The target was a bacterial cupin domain-containing protein.

Target sequence: MKVPYLIAAAAFCFGMSSPLMAAETDKPEHIVITPDEFVWVDGPAGLPSGTKVAILEGDPSKAGPFTLRLKVPANYKIQPHWHPAIEHVTVLDGIFHMGMGDKFDESLGKILPVGSFAVMPIKSHHYAWTGNEAATIQLHGVGPWGITYVNPSDDPRKQKK

Starting nanobody, numbered sequentially along the chain: EVQLVESGGGLVQPGGSLTLSCAASGSISSFLMMAWYRQAPGKKRELVAGIVATGYKFYMDSVKGRFTISRDNAKNSVYLQMNSLRAEDTAVYYCTADPLTGSGNKWLRYWGQGTLVTVSS

All structures and binding effects described here were computed, and none were measured.

The first mutant combined S30R and M33Q, both in CDR1, and gave a gain in predicted affinity. M33 had rested against target I111. Glutamine kept that contact and added a hydrogen bond to the same residue's backbone, something its amide is well suited to do. Position 30 had no lasting contact as serine or arginine, and binder F58 lost its contact with target I95. The new hydrogen bond was the likeliest source of the gain, although the two mutations were not separated. This mutant became the parent.

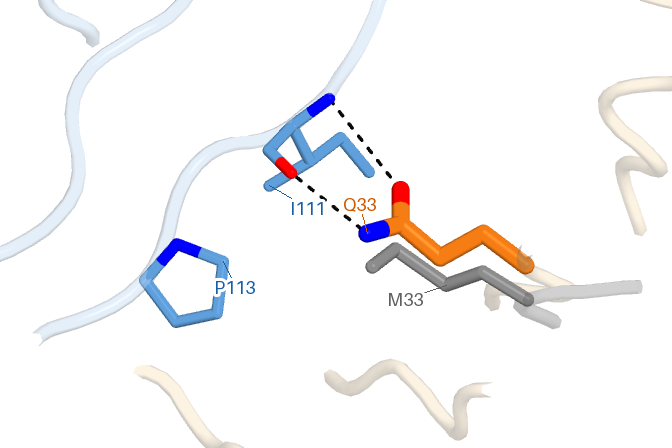
M33Q beside target I111 and P113, with the old side chain in gray, the new one in orange and target residues in blue. Here and below, any dashes link polar atoms that lie close in one sampled model; the description keeps to bonds found in a majority of the models.

For R109E, in CDR3, the prediction was far worse. The parent's arginine had hydrogen-bonded to the backbone of target E106, L108 and G109 while lying against S107 and L108. The mutant could not be placed reliably on the target. Arginine can donate hydrogen bonds to backbone carbonyls and glutamate cannot, which probably mattered, as might the new negative charge near target E106. The parent was kept.

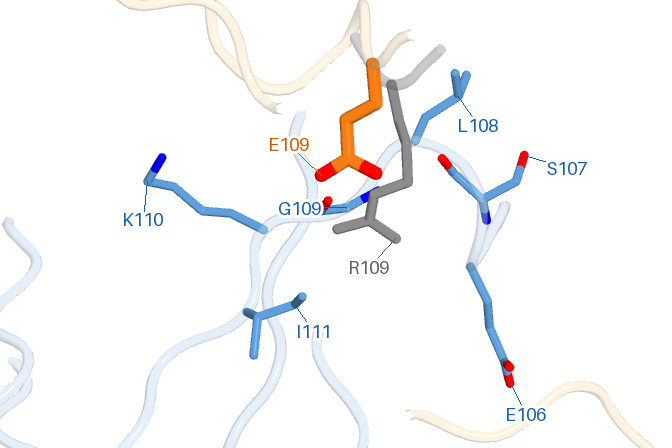
R109E beside the target stretch from E106 to I111.

Following Q33W, the binder was predicted to bind much more weakly. Glutamine had both touched target I111 and bonded to its backbone, whereas tryptophan yielded no trustworthy model of the complex. A large, rigid ring probably could not fit where the slender amide had reached the target strand. Q33 stayed.

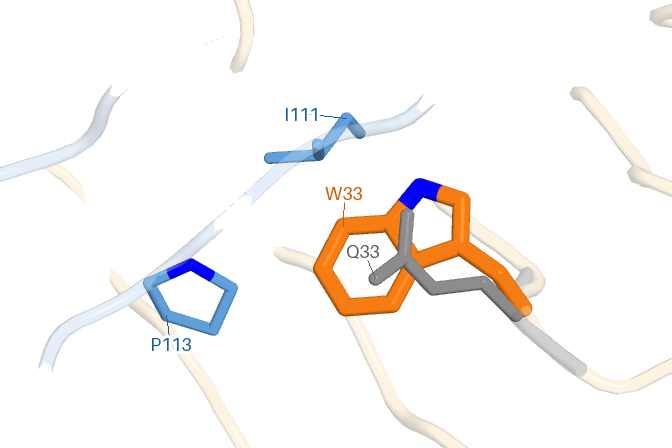
Q33W laid onto the parent's pose, with target I111 and P113.

The double mutant Q33V and R109M gave a large loss in predicted affinity. Both parent side chains had hydrogen-bonded to the target backbone, Q33 at I111 and R109 along the preceding loop. Neither valine nor methionine has a side-chain donor, which may explain why no convincing binding mode emerged. The loss could not be divided between the mutations, and neither was kept.

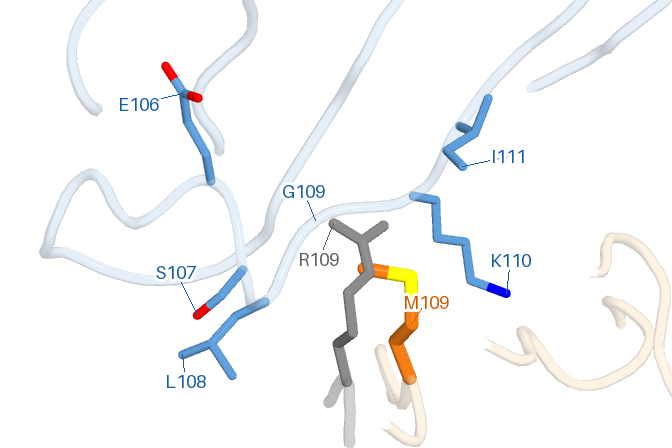
R109M beside target residues E106 to I111.

In a word, the prediction for L100D in CDR3 was better. Neither leucine nor aspartate made a persistent contact with the target. Elsewhere, binder R109 gave up its hydrogen bond to the backbone of target E106 and its contact with target S107, so the contacts did not explain the gain. Aspartate may simply have suited an exposed loop position better. L100D was carried forward into the new parent.

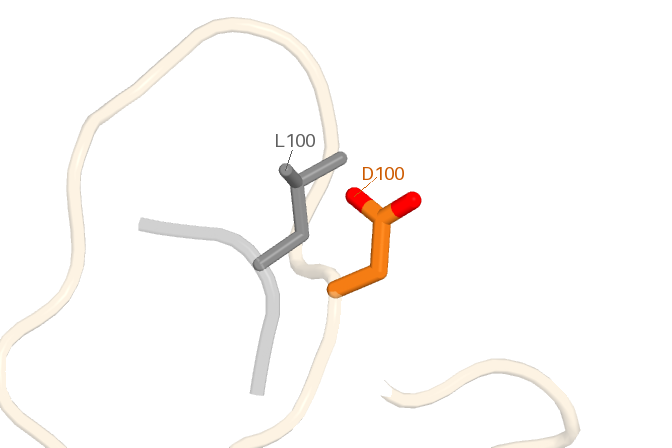
L100D, with no target residue near enough to be drawn.

With L32D in CDR1 and V52E in CDR2, the binder was expected to bind more strongly. Position 32 only grazed target K110 before and after. V52 had made no regular contact, while E52 brushed target P113, and binder framework residue M60 came to rest against target E133. An acidic side chain near target K110 might have helped electrostatically, but no salt bridge appeared and neither mutation was tested alone. The double mutant became the parent.

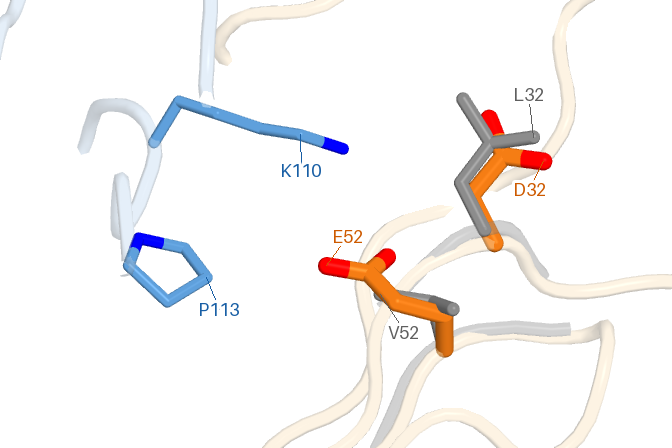
L32D and V52E with target K110 and P113.

Q33V on its own caused a large drop in predicted affinity. The parent's glutamine had held the backbone of target I111, and with valine the binder had no dependable placement. Valine is short, branched and nonpolar, so it probably offered neither glutamine's hydrogen bond nor the flexible reach of the original methionine. The parent was unchanged.

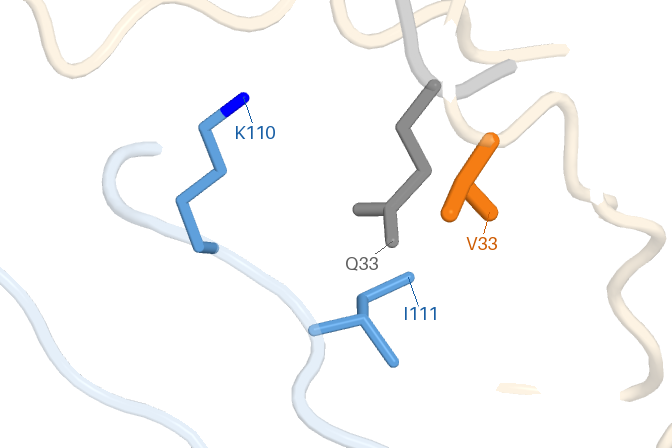
Q33V next to target K110 and I111.

The computed verdict on F58Q, in CDR2, was far worse. Phenylalanine had lain against target I111 and P113, while glutamine touched I95 and P113 and left I111. Binder K44 also lost a hydrogen bond to target N75, and binder M60 lost contact with target E133. A new salt bridge from binder D32 to target K110 did not make up the difference. This nonpolar patch seemed to prefer a phenyl ring to a polar amide, and F58 was retained.

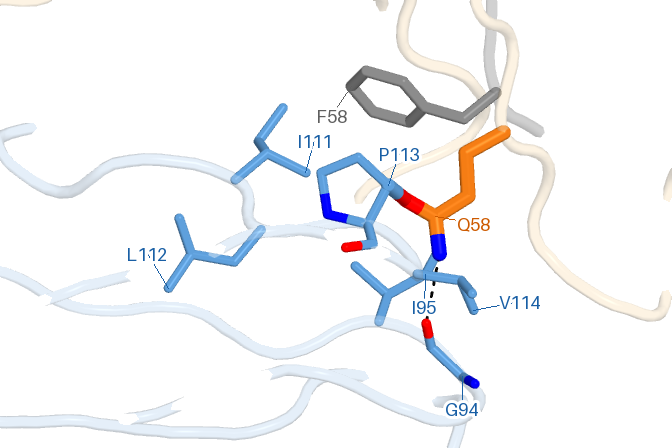
F58Q among target residues including I95, I111 and P113.

After Q33M and the CDR3 mutation W107Q, modelled binding was much weaker. W107 had covered target M98, G99, M100, G109 and K110, with a main-chain hydrogen bond to G109. Glutamine there merely skimmed target S107 and L108. M33 still touched target I111 but lacked the bond to its backbone. Binder D32 gained a salt bridge to target K110 and binder F58 reached target I95, while binder M60 left target E133. Losing the broad tryptophan contact probably cost the most, though the mutant did not isolate it. Both mutations were dropped.

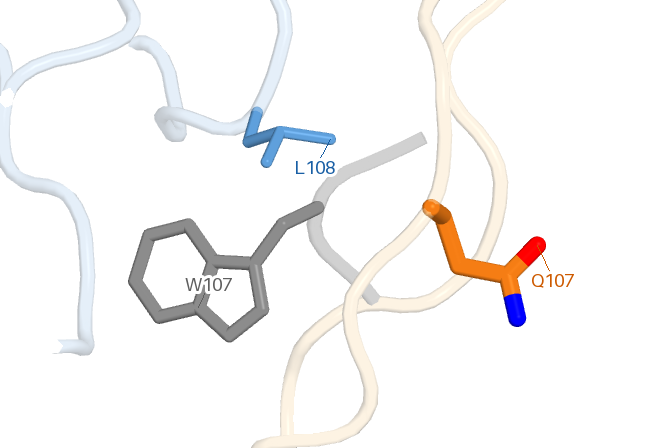
W107Q near target L108, with the parent laid onto the mutant's pose.

Pairing Q33V with R109D led to a steep loss of predicted affinity. In the parent these positions had bonded to the backbone of target I111 and G109, respectively, and the mutant gave no reliable complex. Aspartate is a poor partner for backbone carbonyls, but Q33V alone had already been very damaging, so little could be concluded about R109D. The parent stood.

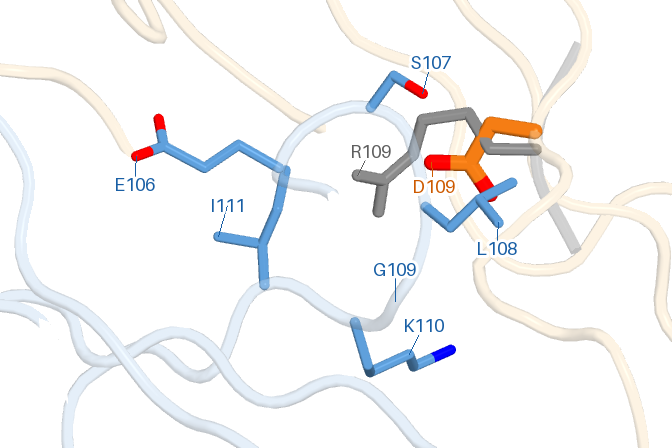
R109D laid onto the parent's pose, beside target E106 to I111.

For A35V in CDR1 together with Y56M in CDR2, the prediction came out far worse. Valine pressed against target I111, which alanine had scarcely reached, and methionine kept the tyrosine's contact with target P113. Target K110 gained salt bridges to binder D32 and D98 and a contact with binder Q33. However, binder L47 lost target I95 and binder M60 lost target E133. Added bulk at 35 or the missing ring at 56 may have shifted the framework away from the target. Neither mutation was kept.

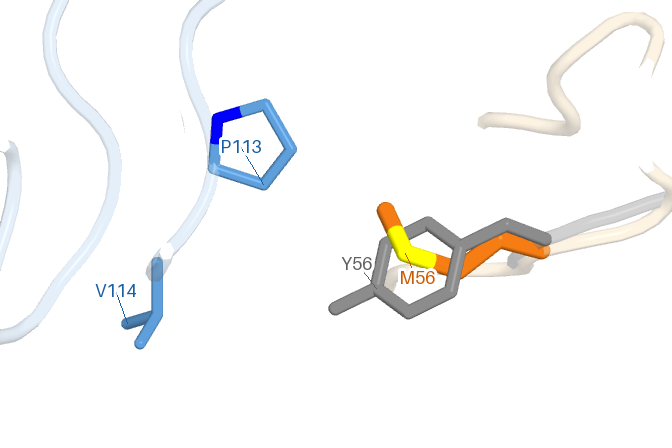
Y56M beside target P113 and V114.

Following Q33F and Y56F, the binder was predicted to hold the target far more weakly. Q33 had bonded to target I111 and Y56 had leaned on target P113, but the mutant's position was too uncertain to assign contacts. Y56F removes only a hydroxyl, whereas Q33F swaps an amide for a bulky nonpolar ring. That made Q33F the likelier cause, though an unproven one, and the parent remained.

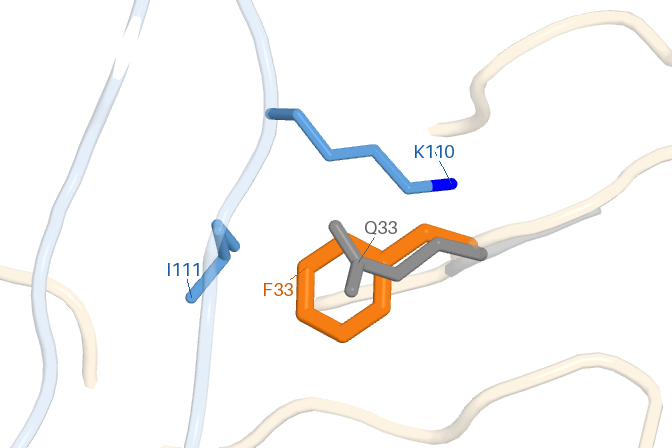
Q33F laid onto the parent's pose, with target K110 and I111.

The mutant carrying Q33W and F58W showed a large loss in predicted affinity. Both parent residues had touched target I111, with F58 also against target P113, and no credible arrangement was found with the tryptophans. Crowding around target I111 was a plausible reason. Since Q33W had been harmful by itself in an earlier parent, the effect of F58W stayed unknown. The mutant was set aside.

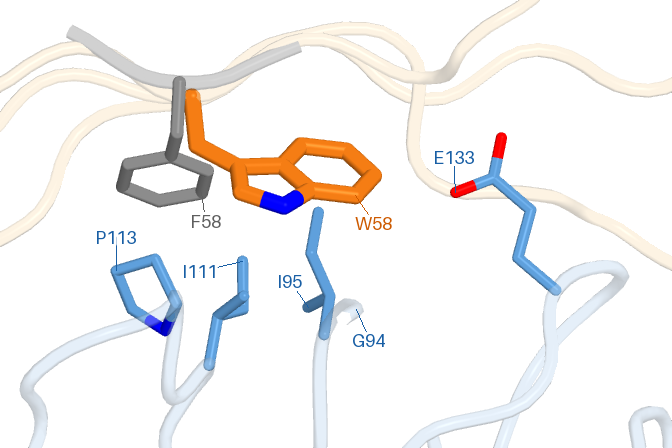
F58W laid onto the parent's pose, with target residues including I95, I111 and P113.

In short, Q33K with E52M was predicted to be far worse. Q33 had bonded to the backbone of target I111, while E52 had made only glancing contact with target P113. The mutant did not settle into a well-defined complex. Position 33 had more to lose and so was the stronger suspect, but this pair could not establish that. Neither mutation went forward.

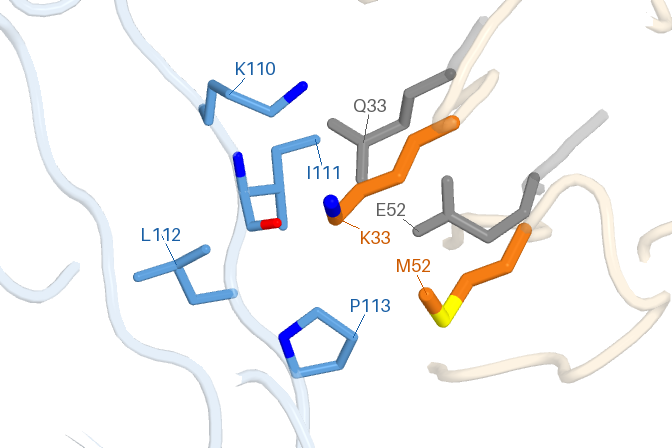
Q33K and E52M beside target K110 to P113.

When R109E was made in the current parent, predicted binding was again much weaker. This time the complex could be modelled. The arginine's hydrogen bond to the backbone of target G109 disappeared, and glutamate only brushed target E106, S107, G109 and I111. Binder W107 also lost its main-chain bond to target G109, and binder M60 left target E133. A salt bridge from binder D98 to target K110 and a contact from binder N105 to target M100 did not compensate. R109 appeared to help hold CDR3 against this target loop, and it was retained.

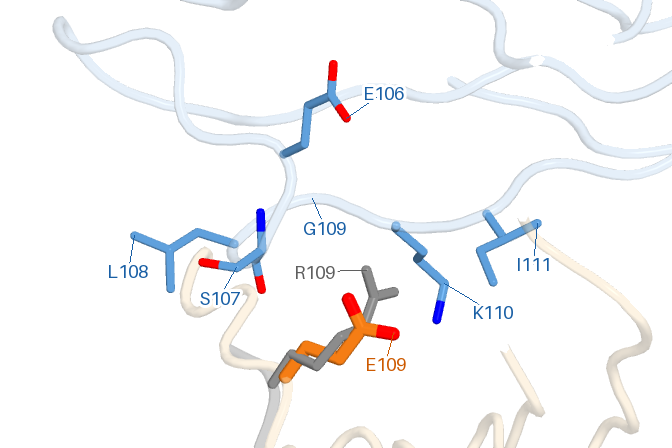
R109E with target residues including E106, S107, G109 and I111.

Q33K combined with W107N produced a large fall in computed affinity. The binder sat differently on the target. K33 left target I111, bonding instead to the backbone of target E106 and G109 and touching S107. N107 kept none of the tryptophan's contacts with target M98 to M100, G109 and K110. Removing both anchors probably let the binder shift, and the new hydrogen bonds did not rescue it. The parent was kept.

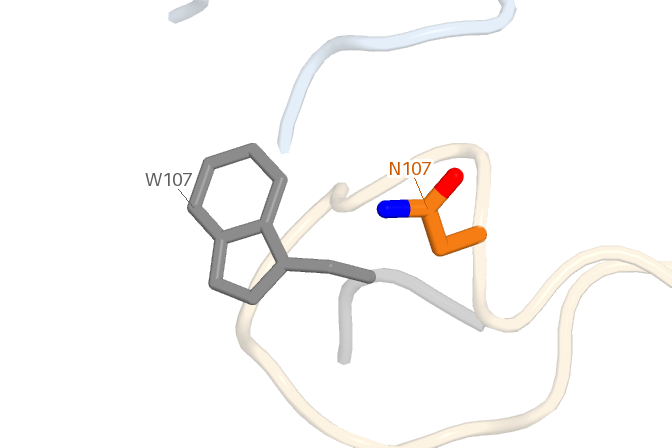
W107N with the parent laid onto the mutant's pose and no target residue near enough to be drawn.

For Q33K alone, the prediction was also far worse. Glutamine had fitted against target I111 and its backbone, but lysine left the binder without a clear binding mode. Lysine can donate hydrogen bonds, so a donor alone was evidently not enough. Its extra length, or its positive charge near target K110, may have been the obstacle. The mutation was not adopted.

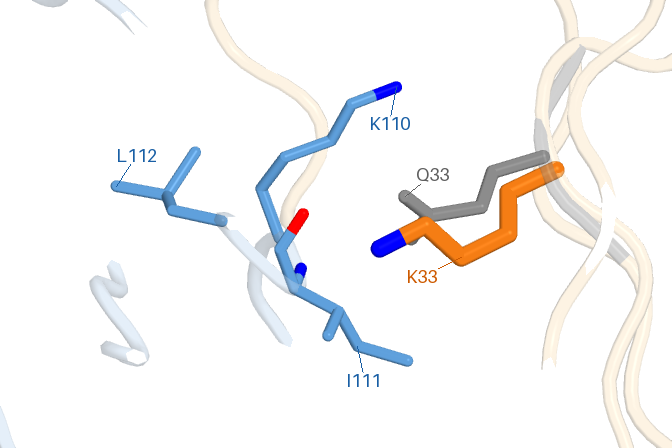
Q33K laid onto the parent's pose, with target K110, I111 and L112.

The best design in the series carried S30R, L32D, M33Q, V52E and L100D, and its predicted binding ranked far above that of the starting nanobody.

Final sequence: EVQLVESGGGLVQPGGSLTLSCAASGSISRFDQMAWYRQAPGKKRELVAGIEATGYKFYMDSVKGRFTISRDNAKNSVYLQMNSLRAEDTAVYYCTADPDTGSGNKWLRYWGQGTLVTVSS

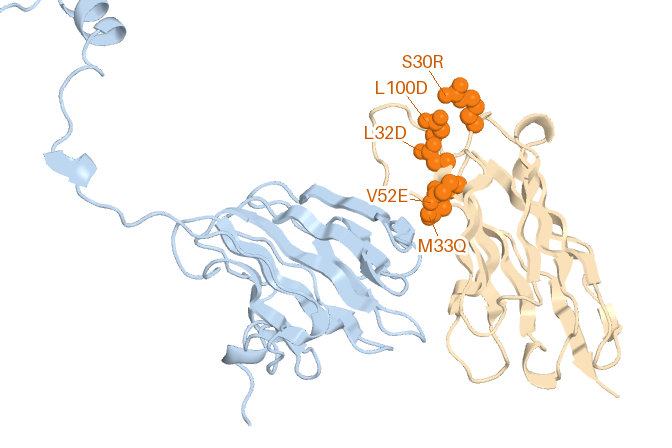
The whole final complex, with the target in pale blue, the binder in pale orange and side chains that differ from the start as orange spheres.

The predictions favored a binder that hydrogen-bonded to the target backbone between S107 and I111 and covered the nonpolar surface beside it. At binder position 33 they preferred glutamine, a slim, neutral side chain that reached the backbone of target I111. At 109 they preferred arginine, a donor to the backbone of target G109, and at 58 phenylalanine, set against target I111 and P113. Tryptophan at 107, spread over target M98 to M100, G109 and K110, also looked important, as did keeping the pair of a small A35 and an aromatic Y56, though these were changed only in double mutants.

The binder framework supplied further contacts that were never tested by mutation. Y37 and L47 met target I111, K44 and E46 bonded to target N75 and N132, M60 and D61 lay against target E133, and W111 bonded to the backbone of target S107. Acidic residues were accepted at binder positions 32, 52 and 100, on or beyond the rim of the interface.

The predictions disfavored valine, lysine or an aromatic ring at 33, negative charge at 109, a polar amide at 58, and mutants that replaced W107 with a smaller polar residue. Extra salt bridges to target K110 never made up for disturbing the central hydrogen bonds and packing.